Researcher: The target is the transcriptional activator RfaH from Comamonadaceae, possibly just one domain of it: MNIALSRVEPSEPSKGESDEQGWYVAYTQPQREQLAQINLTLQGFEAYLCQYKTFKKSPDGLMAVLQPMFPRYIFFRPTHAGQSISVVRSTRGISFVLRFGLIPALLKPEELRMIKALESAQNQVDVGETSPFQPGLRVRLQNCGLNGLEGLVHSVSSKRVTLLIQLLGREKKLQLEHHQVELLDQ

The starting minibinder is: QSKEFKEVAKDLALFASMYDDLEEIYKKNVKNPKLKKLFEKVFKIFDRLFDEGFEELEELKEEQ

In silico complex, binder last:
Amino acid sequence: MNIALSRVEPSEPSKGESDEQGWYVAYTQPQREQLAQINLTLQGFEAYLCQYKTFKKSPDGLMAVLQPMFPRYIFFRPTHAGQSISVVRSTRGISFVLRFGLIPALLKPEELRMIKALESAQNQVDVGETSPFQPGLRVRLQNCGLNGLEGLVHSVSSKRVTLLIQLLGREKKLQLEHHQVELLDQ
Amino acid sequence: QSKEFKEVAKDLALFASMYDDLEEIYKKNVKNPKLKKLFEKVFKIFDRLFDEGFEELEELKEEQ
Repeated sequence: MNIALSRVEPSEPSKGESDEQGWYVAYTQPQREQLAQINLTLQGFEAYLCQYKTFKKSPDGLMAVLQPMFPRYIFFRPTHAGQSISVVRSTRGISFVLRFGLIPALLKPEELRMIKALESAQNQVDVGETSPFQPGLRVRLQNCGLNGLEGLVHSVSSKRVTLLIQLLGREKKLQLEHHQVELLDQ
Repeated sequence: QSKEFKEVAKDLALFASMYDDLEEIYKKNVKNPKLKKLFEKVFKIFDRLFDEGFEELEELKEEQ
């Protein structure tokens, strides 16, 4: 909560104030978004990289990783008066700053807040919508005492996969870790 | 065509390429209807940026 400062400043529109300051758009080199973010920050800019959580298979199971929601896009703005953006075109990880002729492209503050709202909403999405283990897919058990048994995905969470299996003529729900299940449908 | 026209046209072409990449990511990653609606609002932001570039290009063409 920005009690003291935001109560005074956001109610008055004025040119050049940080609350009214727009955001510039830069295009990064491929797969260099986080490098660009780090270097922009080291140069004193505020840098925003829109990211979402996804899962990557590793020897120890599924790992949560952050990936750019808009690959190669990064947003930035000066943090103090008089800070020039001219250096950004040579910032490590940056390919170019979006501009049309002499005029850099600019996002309004409310537009960047909308992009941040999208990031927040994406991060609250049930992992079941992004996991490779979607309900109804066929799987085989591994790294457990029931290796080779097949079942259907019932549901998934960030840490567990719930399966439907046939055991002794009955359908059973079994909850396993992601690395204990191998996807059979591609 | 002027030097300024060529520079704006180049910048606009680069932006169009970036925008195509964004559309591919949108189609691939957005299945939730609530998120889809938010994505569409974000695409309107990029549409506005493209329109600004195109307007600049048209203004430079009229100066010829």

Modeller: The structures and the changes in binding discussed here are all computed, not measured.

Researcher: Does histidine in place of the binder's Leu38 leave predicted binding better or worse?

Modeller: Better, so it enters the working design. Leu38, on the binder's second helix, rests against the target's Leu118. Histidine keeps that contact and adds Ala117 and Ala121, perhaps because a flat ring lies well over small helical side chains. On the binder's first helix, Ser17 and the backbone of Leu14 gain hydrogen bonds to the target's Tyr73, and Met18 reaches the target's Phe75.

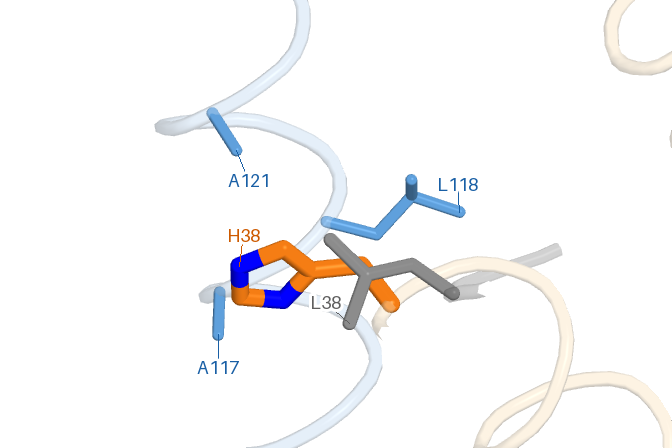
Histidine in place of Leu38 beside the target's Ala117, Leu118 and Ala121, with the old side chain gray, the new one orange and target residues blue. Only one of the repeated predictions is pictured each time, with dashes for its possible hydrogen bonds; a bond that most other predictions lack is treated as absent in the text.

Researcher: Would you keep or drop valine in place of the binder's Leu12?

Modeller: Either way; predicted binding doesn't shift, so leucine stays. Both side chains reach from the first helix to the target's Phe100, and the smaller one seems to suffice.

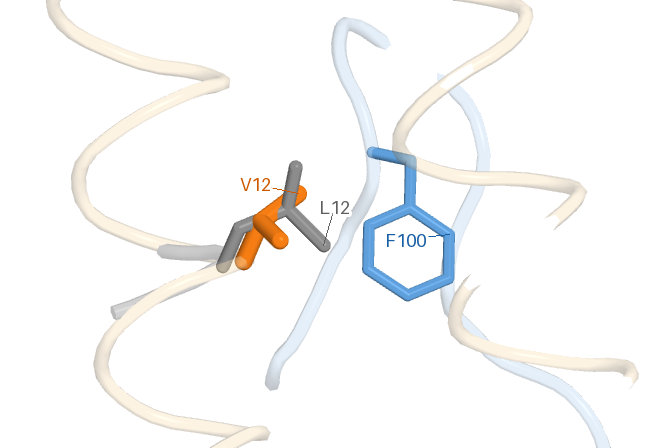
Valine in place of Leu12, with the target's Phe100.

Researcher: Does aspartate in place of the binder's Glu56 raise, lower or preserve predicted binding?

Modeller: It lowers it. Both acids lie against the target's Phe100 from the second helix, so the contacts don't explain the loss. Aspartate's weaker tendency to form helices may contribute.

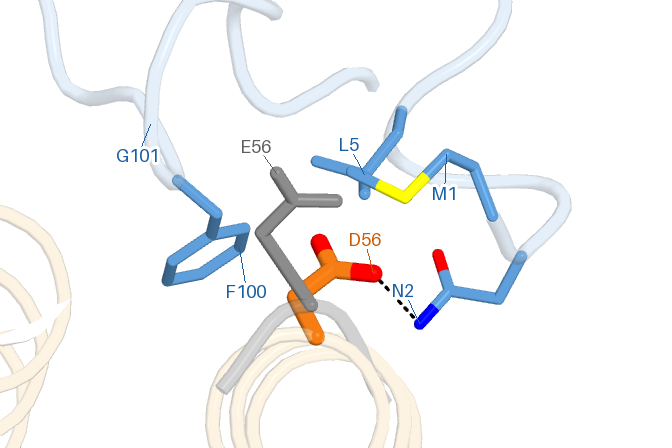
Aspartate in place of Glu56, near the target's Phe100 and Gly101.

Researcher: Is the binder better or worse with tryptophan in place of its Met18, tyrosine in place of Asn29 and isoleucine in place of Gly53?

Modeller: Far worse in the prediction, with no reliable placement on the target. In the working design, Met18 nestles among the target's Phe70, Tyr73 and Phe75, Asn29 hydrogen-bonds to its Gln122, and Gly53 grazes its Phe100. Every replacement is larger, so crowding is plausible, but none can be singled out.

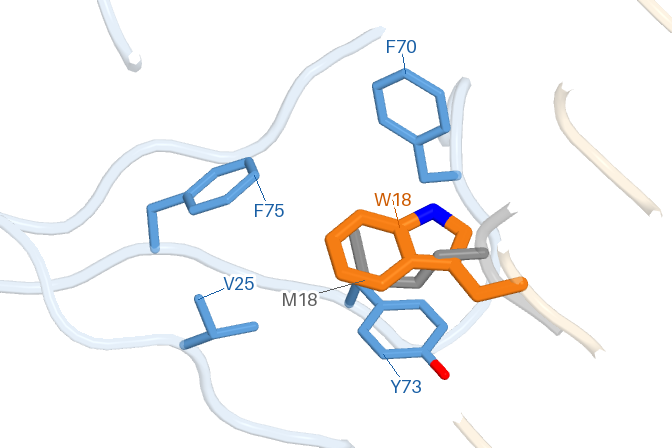
Tryptophan in place of Met18, with the target's Val25, Phe70, Tyr73 and Phe75.

Researcher: Keep or drop a binder with alanine in place of both Asp11 and Leu22, and glutamate in place of Gly53?

Modeller: Drop it; predicted binding suffers badly. Asp11 brushes the target's Phe96, Leu98 and Arg99, whereas Ala11 meets Phe100, as does Glu53. Ala22 still touches the target's Phe70, with less surface than leucine offers. The binder's Lys10 and Leu14 even gain contacts, so contacts alone don't account for the loss. Thinner packing or a charge beside an aromatic ring could be responsible.

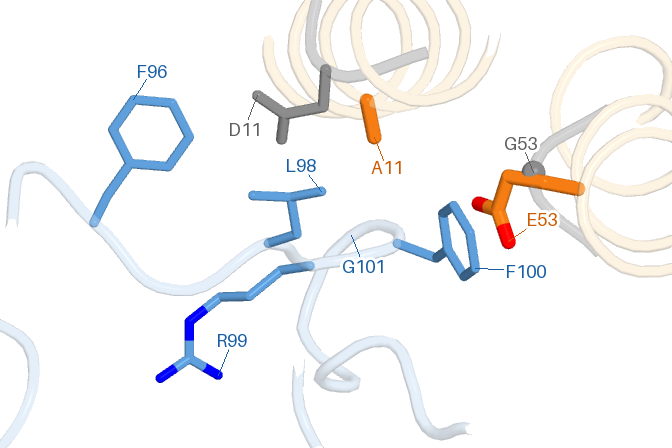
Alanine in place of Asp11 and glutamate in place of Gly53, near the target's Phe96, Leu98, Arg99 and Phe100.

Researcher: What does glutamate in place of the binder's Asp21 do to binding?

Modeller: It is predicted to preserve it, and aspartate stays. Asp21, on the first helix, lies against the target's Phe70 and Pro71. Glutamate retains the charge and only the Pro71 contact, apparently at little cost.

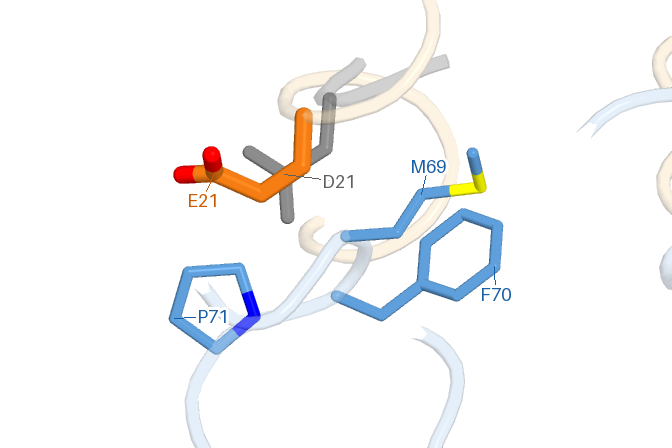
Glutamate in place of Asp21, beside the target's Met69, Phe70 and Pro71.

Researcher: Better or worse with isoleucine in place of the binder's Asn29?

Modeller: Worse, as modelled. Asn29, late in the first helix, hydrogen-bonds to the target's Gln122, which isoleucine can only skim. The binder also loses the bond from Ser17 to the target's Tyr73, and the contacts of Met18 with Phe75 and Asp21 with Pro71. That suggests the helix sits differently.

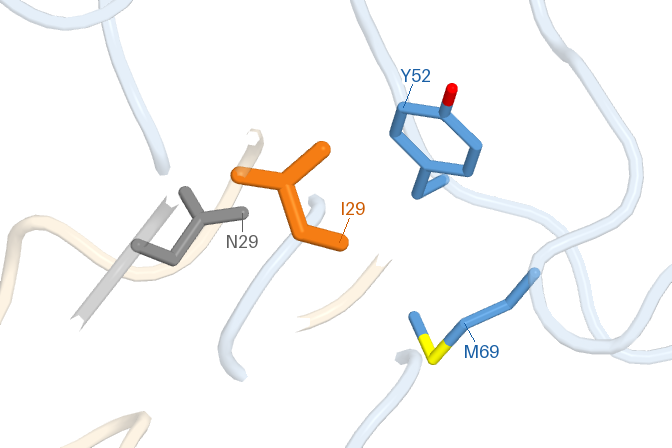
Isoleucine in place of Asn29, with the target's Tyr52 and Met69 and the old binder laid onto the new pose.

Researcher: Would you keep histidine in place of the binder's Phe39?

Modeller: It makes little difference to predicted binding, so phenylalanine remains. Either ring leans from the second helix onto the target's Leu118. With histidine, the binder's Ile25 leaves the target's Tyr52, while its Arg48 is no longer close to the like charge of the target's Lys108. Those effects may offset each other.

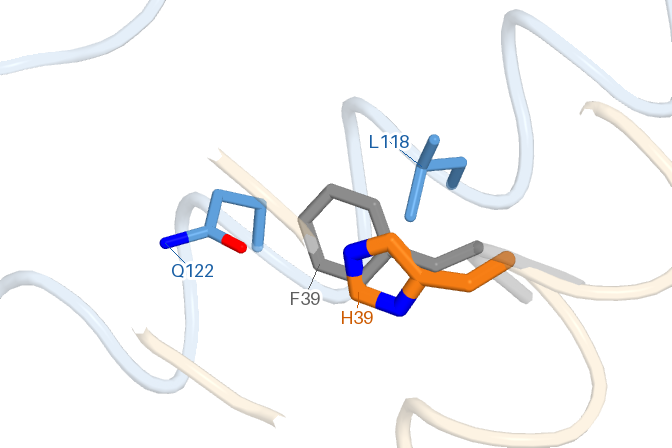
Histidine in place of Phe39, near the target's Leu118 and Gln122.

Researcher: Take asparagine in place of the binder's Asp11, valine in place of Ile25 and arginine in place of Glu63. Does binding rise, fall or hold?

Modeller: It is predicted to rise, and all three are carried forward. Where Asp11 only brushes the target, Asn11 settles against Leu98 and Phe100 and hydrogen-bonds to the backbone of Arg99. A neutral amide may suit that oily loop better than a charge. Val25 keeps isoleucine's contacts with the target's Tyr52 and Met69, and neither residue at binder position 63 engages the target consistently. The binder's Lys28 also gains a hydrogen bond to Tyr52, and its Glu56 meets the target's Gly101. Asn11 is an appealing explanation, but this step doesn't isolate it.

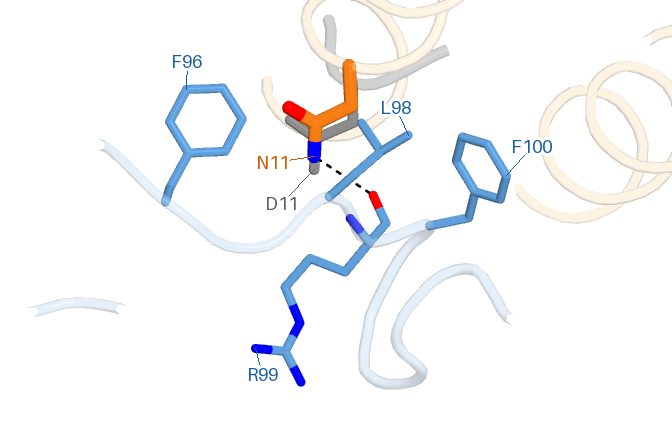
Asparagine in place of Asp11, with the target's Phe96, Leu98, Arg99 and Phe100.

Researcher: Does the binder fare better or worse with leucine in place of its Met18 and phenylalanine in place of both Ile45 and Leu49?

Modeller: Far worse; the prediction finds no convincing bound arrangement. Besides Met18 in its aromatic cluster, this changes the second helix, where Ile45 meets the target's Glu111 and Met114, and Leu49 its Leu107. Two rigid rings may not fit there, or branched leucine may not substitute for flexible methionine.

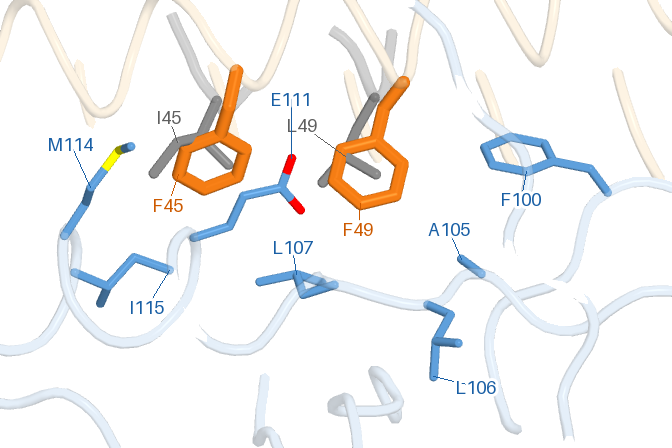
Phenylalanine in place of Ile45 and Leu49, near the target's Leu107, Glu111 and Met114.

Researcher: Keep or drop leucine in place of the binder's Glu52?

Modeller: Keep it; predicted binding improves, and it joins the working design. Glu52 hardly reaches the target's Phe100, while leucine sits against Ile103, plausibly giving that exposed loop residue a nonpolar partner. Along the same helix, the binder's Leu49 adds the target's Ala105, and its Glu56 trades Gly101 for Ile103.

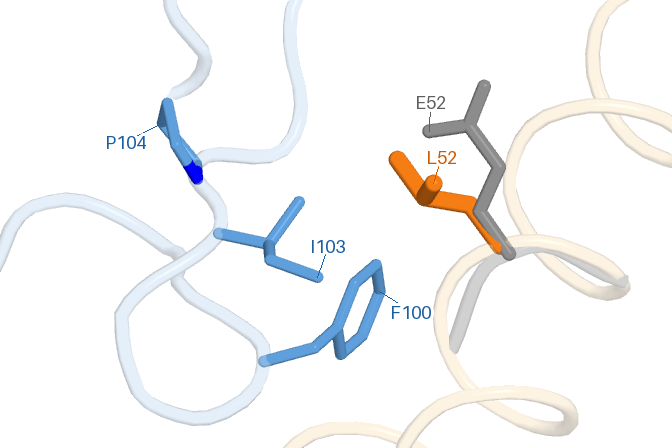
Leucine in place of Glu52, with the target's Phe100, Ile103 and Pro104.

Researcher: Does glutamine in place of the binder's Asn29 raise, lower or preserve binding?

Modeller: It lowers it in the prediction. Asn29 now only grazes the target's Gln122. The longer glutamine brushes Gln122, Val125, Glu129 and Thr130 without settling on any, and the binder's Phe15 loses the target's Phe100. Since isoleucine also does worse here, asparagine's compact polar shape may matter more than any particular hydrogen bond.

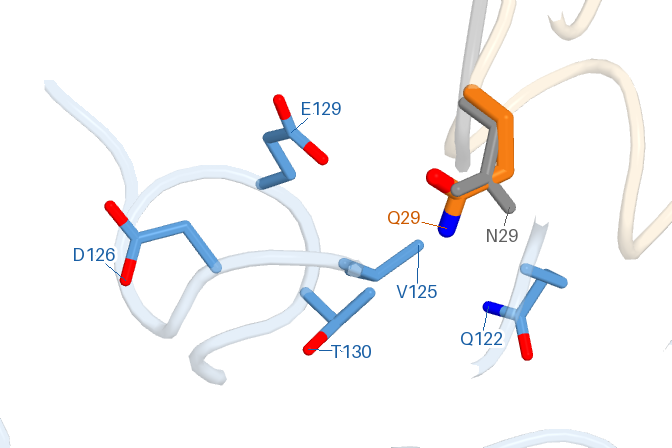
Glutamine in place of Asn29, near the target's Gln122, Val125, Glu129 and Thr130.

Researcher: Better or worse with isoleucine in place of the binder's Met18, valine in place of Leu22 and isoleucine in place of Arg48?

Modeller: Predicted binding is far worse, and no dependable pose emerges. Met18 and Leu22 both normally touch the target's Phe70, and their replacements branch near the backbone, which suits helices less well. Arg48 normally forms a salt bridge with the target's Glu111 and a hydrogen bond to the backbone of Leu106, neither possible for isoleucine's side chain. Any of these changes could contribute.

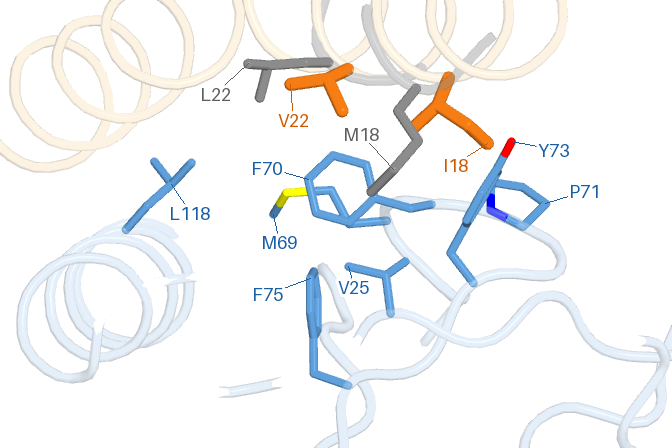
Isoleucine in place of Met18 and valine in place of Leu22, laid onto the earlier design's pose near the target's Phe70, Tyr73 and Phe75.

Researcher: Would you keep a binder with tyrosine in place of Met18, arginine in place of Ile45 and phenylalanine in place of Gly53?

Modeller: Drop it; predicted binding falls sharply, leaving no trustworthy complex. The substitutions would add bulk among the target's aromatic rings, a charge against its Met114 and a ring where glycine just fits beside its Phe100. Every variant altering Met18 has fared badly, but always with other substitutions, so its role remains an inference.

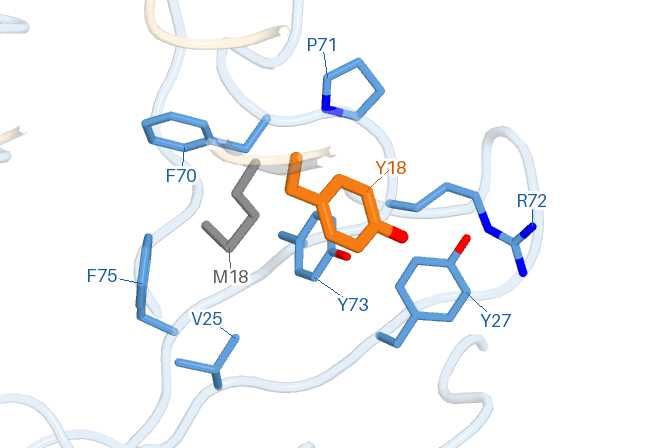
Tyrosine in place of Met18, laid onto the earlier design's pose near the target's Tyr27, Phe70, Tyr73 and Phe75.

Researcher: What happens to binding with lysine in place of the binder's Glu62?

Modeller: It is preserved in the prediction, so glutamate stays. Neither residue makes lasting contact with the target from this end of the second helix, which probably explains why reversing the charge matters so little.

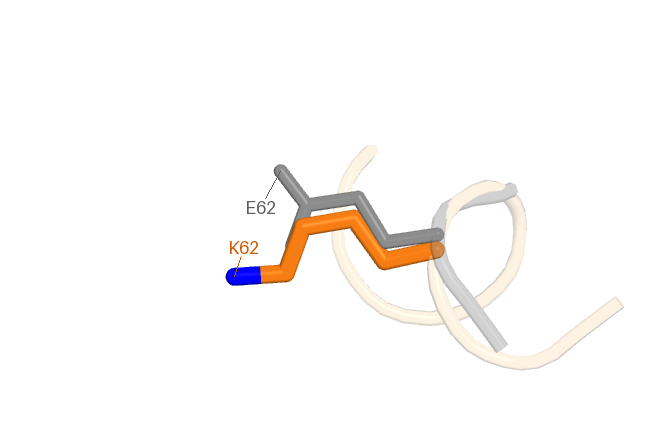
Lysine in place of Glu62, with no target residue close enough to be drawn.

Researcher: Is methionine in place of the binder's Phe39 better or worse?

Modeller: Worse, by the prediction. Methionine still meets the target's Leu118, while the binder's Val25 loses the target's Tyr52. Histidine causes a similar loss without a penalty, so the difference may lie in having a flat ring here.

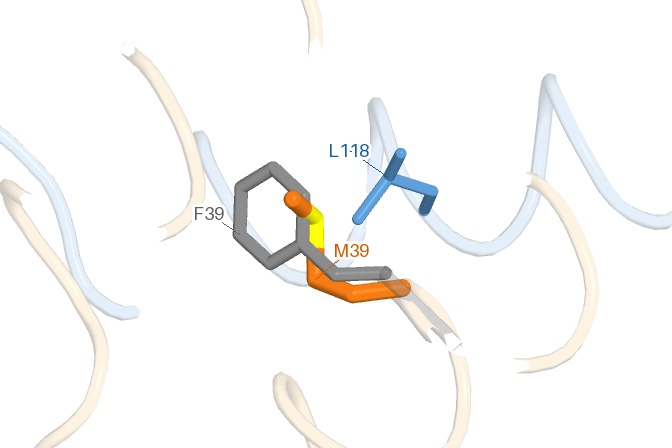
Methionine in place of Phe39, with the target's Leu118.

Researcher: Keep or drop alanine in place of the binder's Leu49?

Modeller: Drop it; predicted binding suffers. Leucine covers the target's Ala105 and Leu107, whereas alanine contacts Ile3 near the target's N-terminus. The binder's Leu12 loses the target's Phe100, its Lys41 loses Met114, and its Asn11 shifts from Leu98 to Arg99. New contacts from the binder's Leu14 and Leu22 apparently don't compensate for the missing hydrophobic bulk.

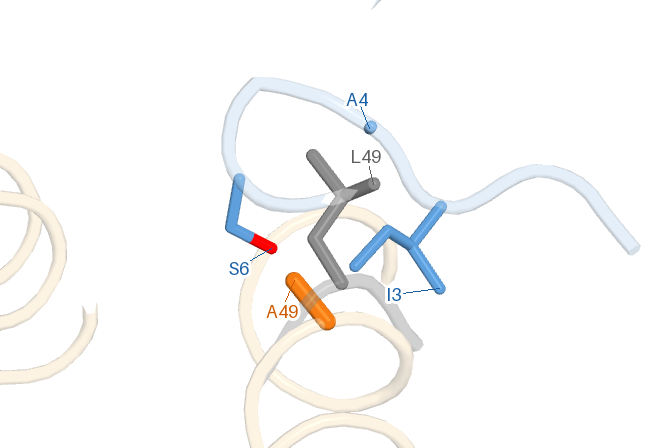
Alanine in place of Leu49, near the target's Ile3, Ala4 and Ser6, with the old binder laid onto the new pose.

Researcher: Does glycine in place of the binder's Asn32 raise, lower or preserve binding?

Modeller: It is predicted to lower it. Asn32, in the loop between the helices, lightly touches the target's Val125, and glycine has no regular partner. The binder's Lys28 loses its bond to the target's Tyr52, and its Lys41 loses Met114. A floppier loop may hold the helices less precisely.

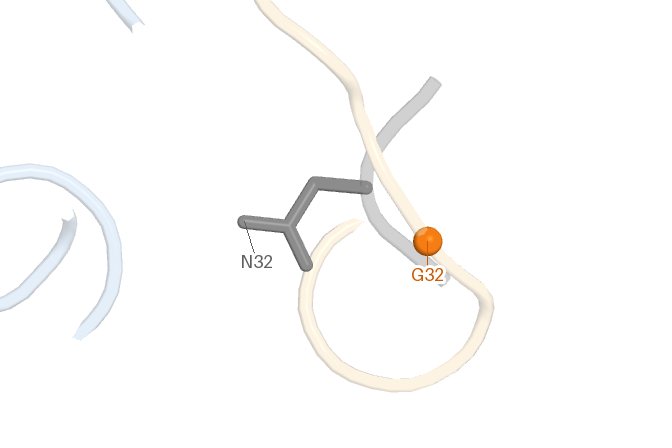
Glycine in place of Asn32, with the old binder laid onto the new pose and no target residue close enough to be drawn.

Researcher: Which design comes out best overall?

Modeller: The working design with Asn11, Val25, His38, Leu52 and Arg63. It is predicted to bind far better than the start, through a confidently modelled interface: QSKEFKEVAKNLALFASMYDDLEEVYKKNVKNPKLKKHFEKVFKIFDRLFDLGFEELEELKERQ

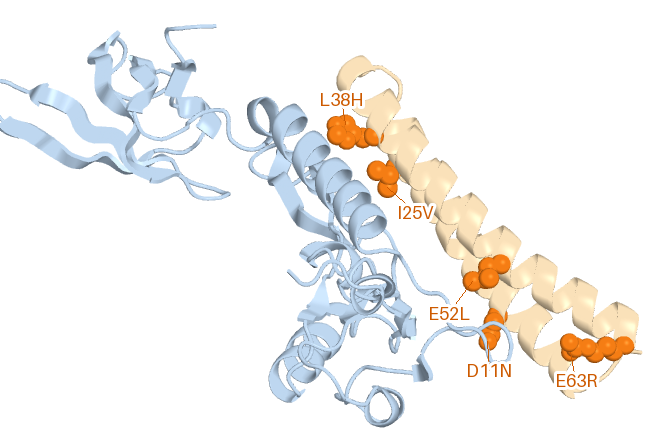
The whole final complex, with the target pale blue, the binder pale orange and side chains that differ from the start as orange spheres.

Researcher: What does this target want from a binder?

Modeller: The predictions favor two helices covering a largely nonpolar surface. On the binder's first helix, Val8, Leu12 and Phe15 gather around the target's Phe100, with neutral Asn11 bonding to the loop backbone. Leu14, Met18 and Leu22 supply hydrophobic side chains to the target's aromatic patch, while Ser17 and Lys28 hydrogen-bond to its Tyr73 and Tyr52.

On the binder's second helix, the predictions favor histidine at 38 and a ring at 39 against the target's Leu118, and leucines at 49 and 52 against its Leu107 and Ile103. The binder's Val42 and Ile45 add aliphatic packing, and its Arg48 pairs with the target's Glu111.

They also favor leaving the binder's Asn29, Asn32 and Glu56 alone, and disfavor alanine at 49 or methionine at 39. Replacing Met18 or Gly53, or enlarging Ile45, looks risky, though that evidence comes only from combined substitutions. Conservative changes at binder positions 12 and 21, and a charge reversal at 62, leave predicted binding about the same.